Nanobody design against a bacterial DNA repair methyltransferase

The target is a bacterial methylated-DNA--[protein]-cysteine S-methyltransferase.

Target sequence: MKKDQIVHHFIFQTNFGYSAIFYKKSPFLLTRIILPETNHKNKRQNYKPHQKAIIISKSIIDYFNGVPVHMLKPSWEWLDAGELTELQKSVYSATVKIPYGKLSSYKKIAQAINRPNAYRFVGATLAKNPFPILIPCHRVIRSNNTIGQFAGGKNLKIKMIELERDTVKKFNFKPLSSNHL

Starting nanobody, numbered sequentially along the chain: QVQLVESGGGLVQAGGSLRLSCAASRRVSNIYVMAWFRQAPGKEREFVAKIETIGDIITYGDSVKGRFTISRDKGKNTVYLQMDSLKPEDTAVYYCAAVIAERKGGRSTLEQYWGQGTQVTVSS

Here is the predicted structure of the unmutated complex.
Amino acid sequence: MKKDQIVHHFIFQTNFGYSAIFYKKSPFLLTRIILPETNHKNKRQNYKPHQKAIIISKSIIDYFNGVPVHMLKPSWEWLDAGELTELQKSVYSATVKIPYGKLSSYKKIAQAINRPNAYRFVGATLAKNPFPILIPCHRVIRSNNTIGQFAGGKNLKIKMIELERDTVKKFNFKPLSSNHL
Amino acid sequence: QVQLVESGGGLVQAGGSLRLSCAASRRVSNIYVMAWFRQAPGKEREFVAKIETIGDIITYGDSVKGRFTISRDKGKNTVYLQMDSLKPEDTAVYYCAAVIAERKGGRSTLEQYWGQGTQVTVSS
């Protein structure tokens, strides 16, 4: 496969601050997602980003607005695996299966990849996740329910867990009295 | 703008079956939950069944489990409720509900929608 060696970026605003994605073209490959940081306004893009970069950025914006990522199924066809090992890919694949608003543990991920004693490796692999949100490493915590490490910092991890928990409340309709109908 | 339209209600004898359907009034691309509720006269609205579209996670209310089946047609944004072994206690107005992402100003939000209801009457 021929890969474009030039890495492009697209910077965009979310409710949680400015975020970015990095990608190659011809063919399109997403290479990294940068989690949002508070405090920063960045300059606008003066060039037209790739259409898939626009679609991905809209999904990330919607995620931080409490709308689950629905239309983007992670795939190594368009996620640049780079130098990831097969074991690292298996960690990410198991992590992708954690449903929105649910949590798992490093131990459960280690069990899912048939390496039940490898939870420290799982933790290190998830800390280096190049595609947060799409590969939902923020949904993996320690078995004792403590947060663990996160590339965007523990405070952002907590806020993302809380965001998903609050959003899932909208999936459980609250019956209203007949007077509200 | 989006309206949910129920159909298939009516009168049926105890032990019989009915199939309800619910469709959105226009095509919508981002439905996250489709659900059925019911309300008998003088009672609070009761959860019947739902599908969460991400993962096709199905949940039933205890009073209908084993007798009712929820399903959907992904291509038509339509949800169905197959009601078997109907009892007089199933008599109610049945409401369709959905959680849909609506885009406003370049961002989406999740909004809840309710249908107008369809009457189901189960006679002894």

All structures and binding effects described here are computer predictions, not laboratory measurements.

Step 1. Q: What does I31->L/V33->A/L110->F do to the starting nanobody? A: Predicted affinity falls, so the starting design remains the current lead. In CDR1, V33 touches target F171 and F173, while the smaller alanine reaches only F173. In CDR3, F110 keeps target K170 but trades V67 for T167 and F171. Position 31 makes no lasting contact either way. Lost hydrophobic contact may be the cost, but no single swap can be blamed.

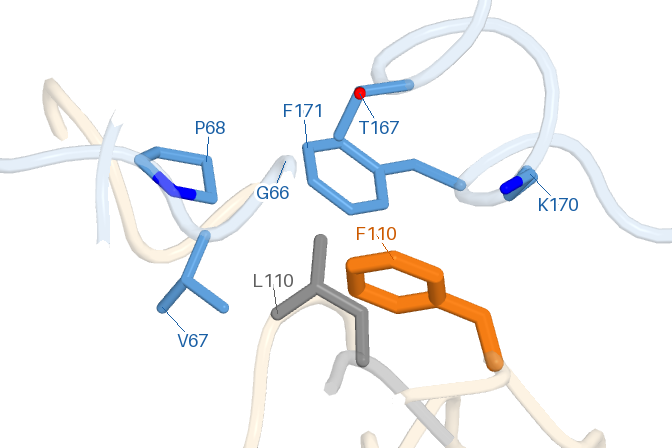
L110->F near target V67, T167, K170 and F171, with the old side chain gray, the new one orange and target residues blue. The close-ups each come from a single predicted structure, whose polar contacts are dashed; the discussion ignores those that don't recur across predictions.

Step 2. Q: How does V33->P/A101->V/T109->I fare? A: It is predicted to be very harmful and is dropped. No reliable complex emerges, so the new contacts are unknown. Proline could distort CDR1 where V33 meets target F171 and F173, and the other swaps add CDR3 bulk close to target V67.

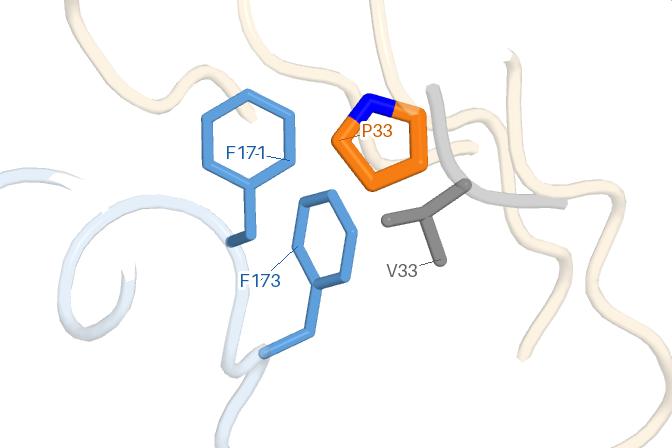
V33->P beside target F171 and F173.

Step 3. Q: What follows from A97->F? A: Predicted affinity falls sharply, and the swap is discarded. A97, at the base of CDR3, helps surround target F173 along with binder V33, A35, F37, V99 and W114. The variant cannot be placed with confidence, plausibly because its new ring takes the space F173 needs.

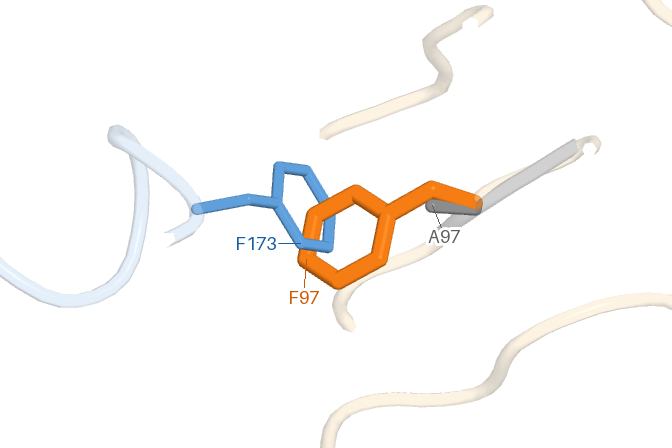
A97->F overlaid on the earlier design's pose, with target F173.

Step 4. Q: What is the effect of I54->L? A: It is predicted to be helpful, and this variant becomes the current lead. In CDR2, isoleucine touches target H70, while leucine keeps that contact and adds P68. The two are equally large, so branching farther from the backbone probably gives a better fit against these rings.

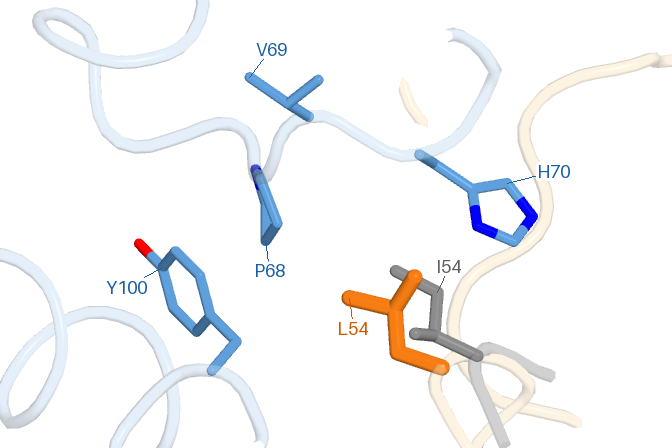
I54->L among target P68, V69, H70 and Y100.

Step 5. Q: What happens with A101->I? A: Predicted affinity drops steeply, so alanine stays. This CDR3 residue only grazes target V67, and the variant yields no dependable pose. Together with the valine in step 2, this suggests that a branched side chain here crowds the interface or disturbs the loop.

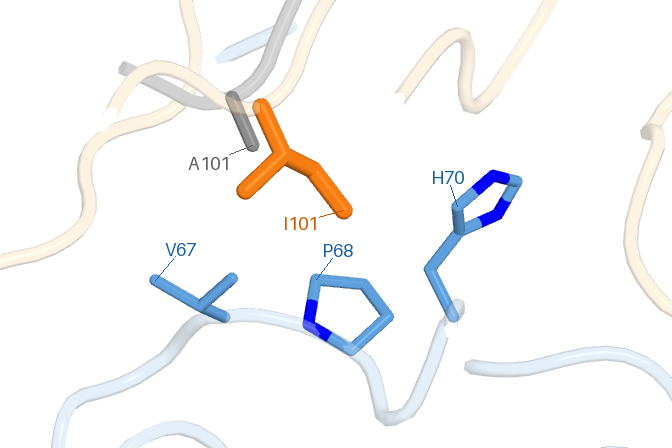
A101->I near target V67, P68 and H70.

Step 6. Q: How does S29->L/A97->G/L110->F compare with the current lead? A: It is predicted to be harmful and is set aside. Glycine removes the methyl group resting against target F173, leaving only a faint contact. F110 again shifts toward target T167 and F171, giving up V67 and P68, and binder Y32 loses target V67 and H70. Gains, including a backbone hydrogen bond from CDR1's L29 to target H70, apparently do not compensate.

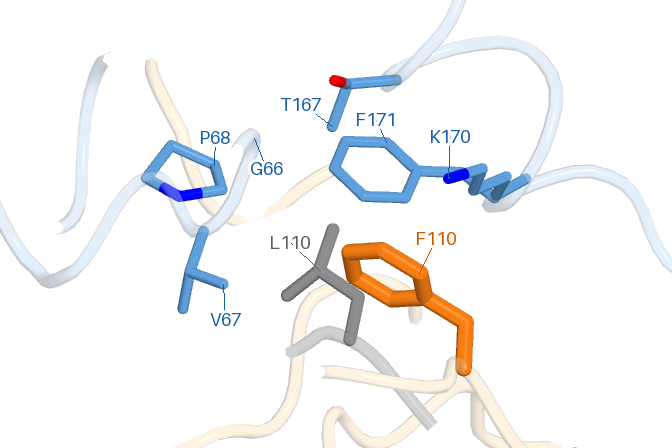
L110->F with target V67, P68, T167, K170 and F171.

Step 7. Q: What does Y32->S do? A: Predicted affinity falls a long way, and tyrosine is retained. Y32 in CDR1 lies against target V67, P68, H70 and F171 and hydrogen-bonds to the P68 backbone. Serine keeps only F171, and binder K50, L54 and S108 each lose a contact too. The ring appears to anchor this largely nonpolar patch.

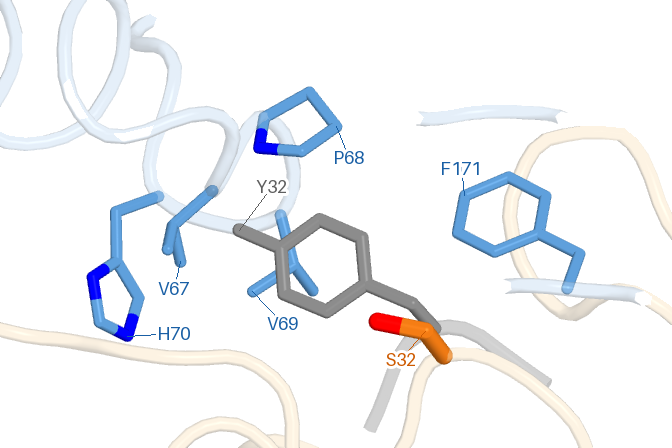
Y32->S facing target V67, P68, H70 and F171.

Step 8. Q: What comes of S108->A? A: It is predicted to be harmless but no improvement, so the current lead stands. This CDR3 residue loses its hydrogen bonds to target D62, yet still touches D62 and V67 and keeps its backbone bond to N65. The hydroxyl seems dispensable, perhaps because water can satisfy D62 equally well.

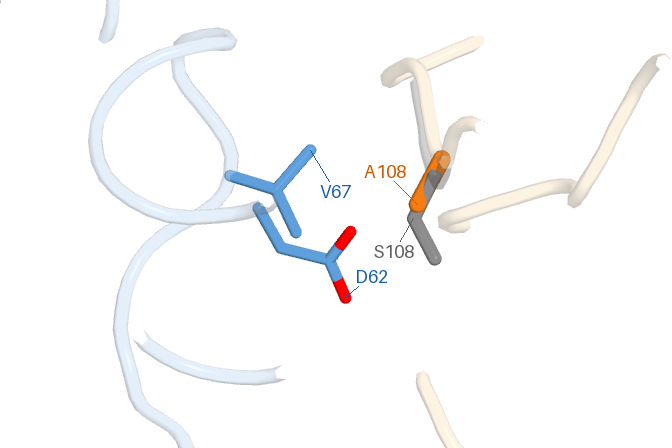
S108->A beside target D62 and V67.

Step 9. Q: Where does S29->G/L54->F/G106->F leave the design? A: Predicted affinity falls, and none of the swaps is kept. F54 holds target H70 and reaches V69 and Y100, but loses P68. F106 in CDR3 gains target K58 and I61, while G29 gives up a marginal contact. The added contacts do not explain the decline, though changing glycines could alter loop shape.

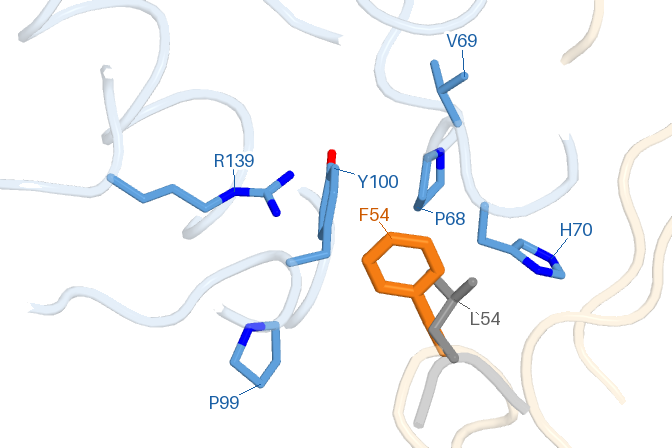
L54->F near target P68, V69, H70 and Y100.

Step 10. Q: What does N30->R change? A: Predicted affinity holds about level, and the swap is not adopted. N30 in CDR1 merely brushes target M71, whereas arginine forms a salt bridge with D62 and touches H70. The cost of desolvating and ordering a long charged side chain may cancel that gain.

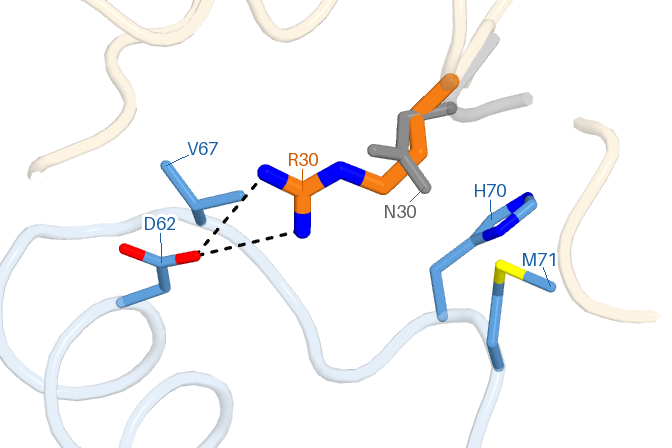
N30->R with target D62, H70 and M71.

Step 11. Q: How does R103->L turn out? A: It is predicted to be harmless, with no gain to carry forward. The salt bridge from this CDR3 position to target D62 disappears, and leucine finds no stable partner. As in steps 8 and 10, an individual polar contact with D62 seems to count for little.

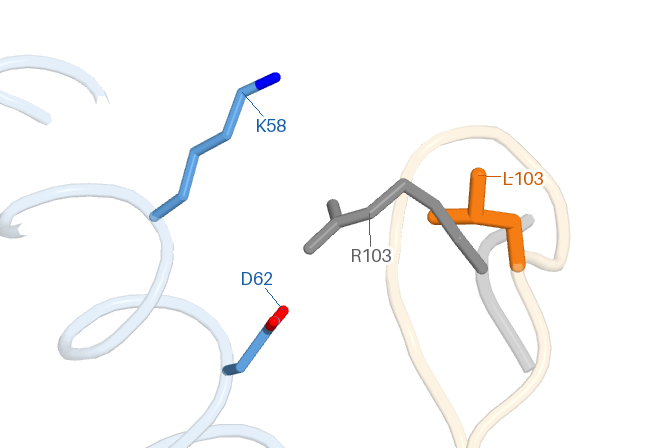
R103->L near target K58 and D62.

Step 12. Q: What is the result of Y32->W/V33->T/L54->I? A: The set is predicted to be severely harmful and is dropped. No trustworthy binding mode remains. Tryptophan may be too large beside target V67 and P68, threonine brings a hydroxyl toward F171 and F173, and isoleucine undoes step 4. Their separate effects are unknown.

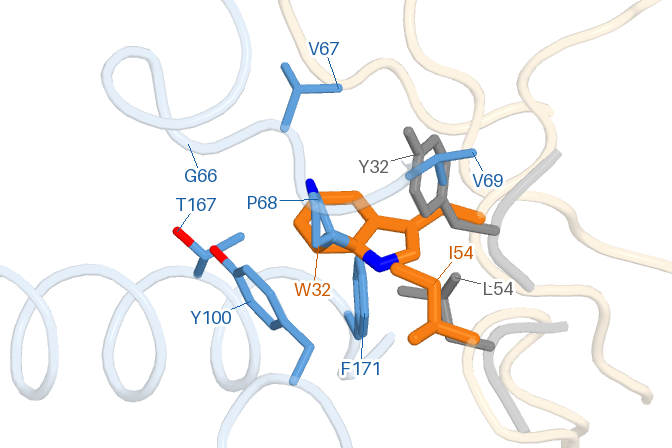
Y32->W/L54->I with target V67, P68, Y100 and F171.

Step 13. Q: What does G55->Y/I57->K/Q112->E do? A: Predicted affinity rises, and all three swaps enter the current lead. In CDR2, G55 has no regular partner, but tyrosine lies against target P99 and Y100 and hydrogen-bonds to the Y100 backbone. In CDR3, E112 keeps target F173 and adds a hydrogen bond to the K174 backbone. Position 57 stays off the interface. The new contacts at 55 and 112 are plausible causes, but neither swap is tested alone.

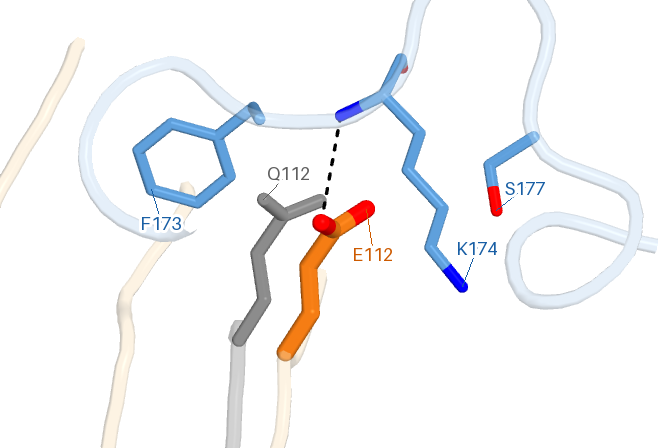
Q112->E beside target F173, K174 and S177.

Step 14. Q: How does N30->R/Y32->F/R107->S perform? A: Predicted affinity is roughly unchanged, so the current lead stays. F32 loses the hydrogen bond to target P68 but keeps the ring contacts and adds H70. R30 again pairs with target D62. In CDR3, S107 exchanges arginine's contacts with target T14, N15 and I61 for a hydrogen bond to N65. Set against step 7, this suggests the ring at 32 matters more than its hydroxyl, although the swaps could offset one another.

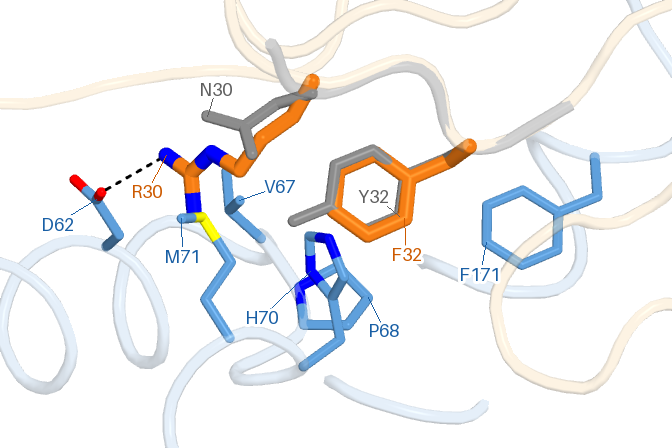
Y32->F/N30->R with target D62, V67, P68, H70, M71 and F171.

Step 15. Q: What happens with V33->H/T109->A/E112->T? A: Predicted affinity falls heavily, and the swaps are discarded. The modelled complex is too uncertain to show contacts. V33 and E112 both border target F173, so a larger polar ring at 33 and a shorter side chain at 112 could each upset that site. T109 lies only at the fringe of target N65 and V67.

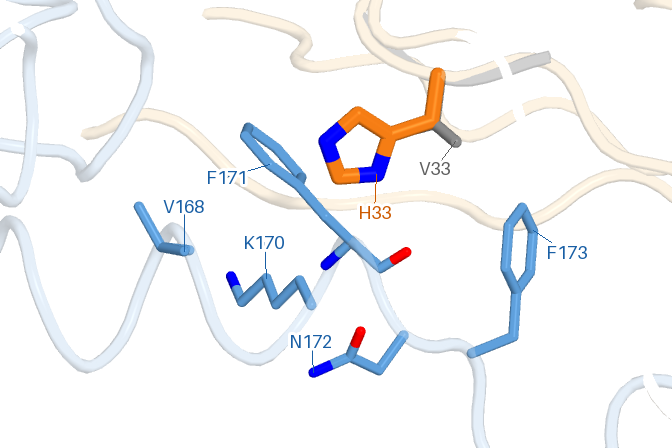
V33->H overlaid on the earlier design's pose, with target K170, F171, N172 and F173.

Step 16. Q: What is the effect of Y32->F/L54->Y/T109->H? A: It is predicted to be strongly harmful, leaving the current lead in place. L54 by now touches target P68, H70, Y100 and F171, but tyrosine keeps only H70. Binder E52 also loses target F171. F32 makes the same contacts as in step 14, and H109 remains marginal, so poor fit at 54 is the likeliest cause, though it is not isolated.

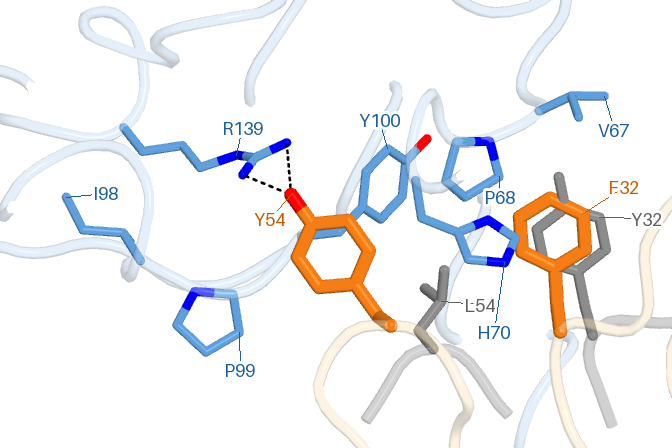
Y32->F/L54->Y near target V67, P68, H70 and Y100.

The best design overall comes from step 13 and carries I54->L/G55->Y/I57->K/Q112->E. It is predicted to bind far better than the starting nanobody, with moderate confidence in the modelled interface.

Final sequence: QVQLVESGGGLVQAGGSLRLSCAASRRVSNIYVMAWFRQAPGKEREFVAKIETLYDKITYGDSVKGRFTISRDKGKNTVYLQMDSLKPEDTAVYYCAAVIAERKGGRSTLEEYWGQGTQVTVSS

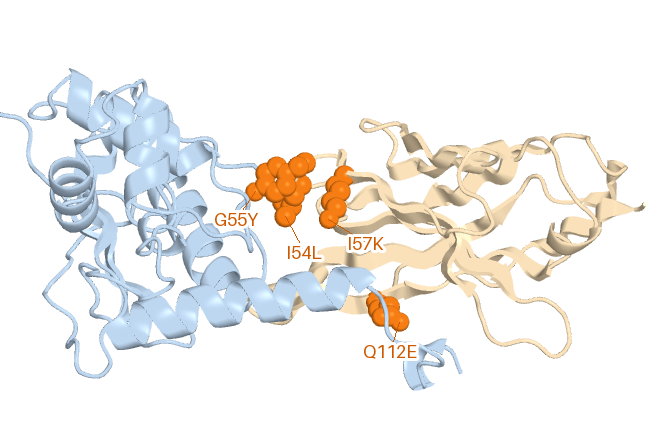
The final complex, with the target pale blue, the binder pale orange and side chains that differ from the start as orange spheres.

For this target, the predictions favor a close, mostly hydrophobic fit at two sites. Target F173 is surrounded by binder V33, A35, F37, A97, V99, E112 and W114, while binder K50 hydrogen-bonds to target F171 and N172. Keep 97 small and, on the evidence of combined swaps, keep valine at 33. The patch formed by target V67, P68, H70 and F171 favors a tyrosine or phenylalanine ring at binder 32 and leucine at 54, with leucine at 110 alongside. Binder Y55, reaching target P99 and Y100, and E112, reaching the target K174 backbone, are favored as part of a set.

The predictions argue against serine at binder 32, a large ring at 97 and branched bulk at 101. Aromatic residues at 54 or 110 appear only in combinations that lower predicted affinity, so they merit caution. Adding or removing a polar contact with target D62 makes little predicted difference, and extra contacts alone do not guarantee a better design.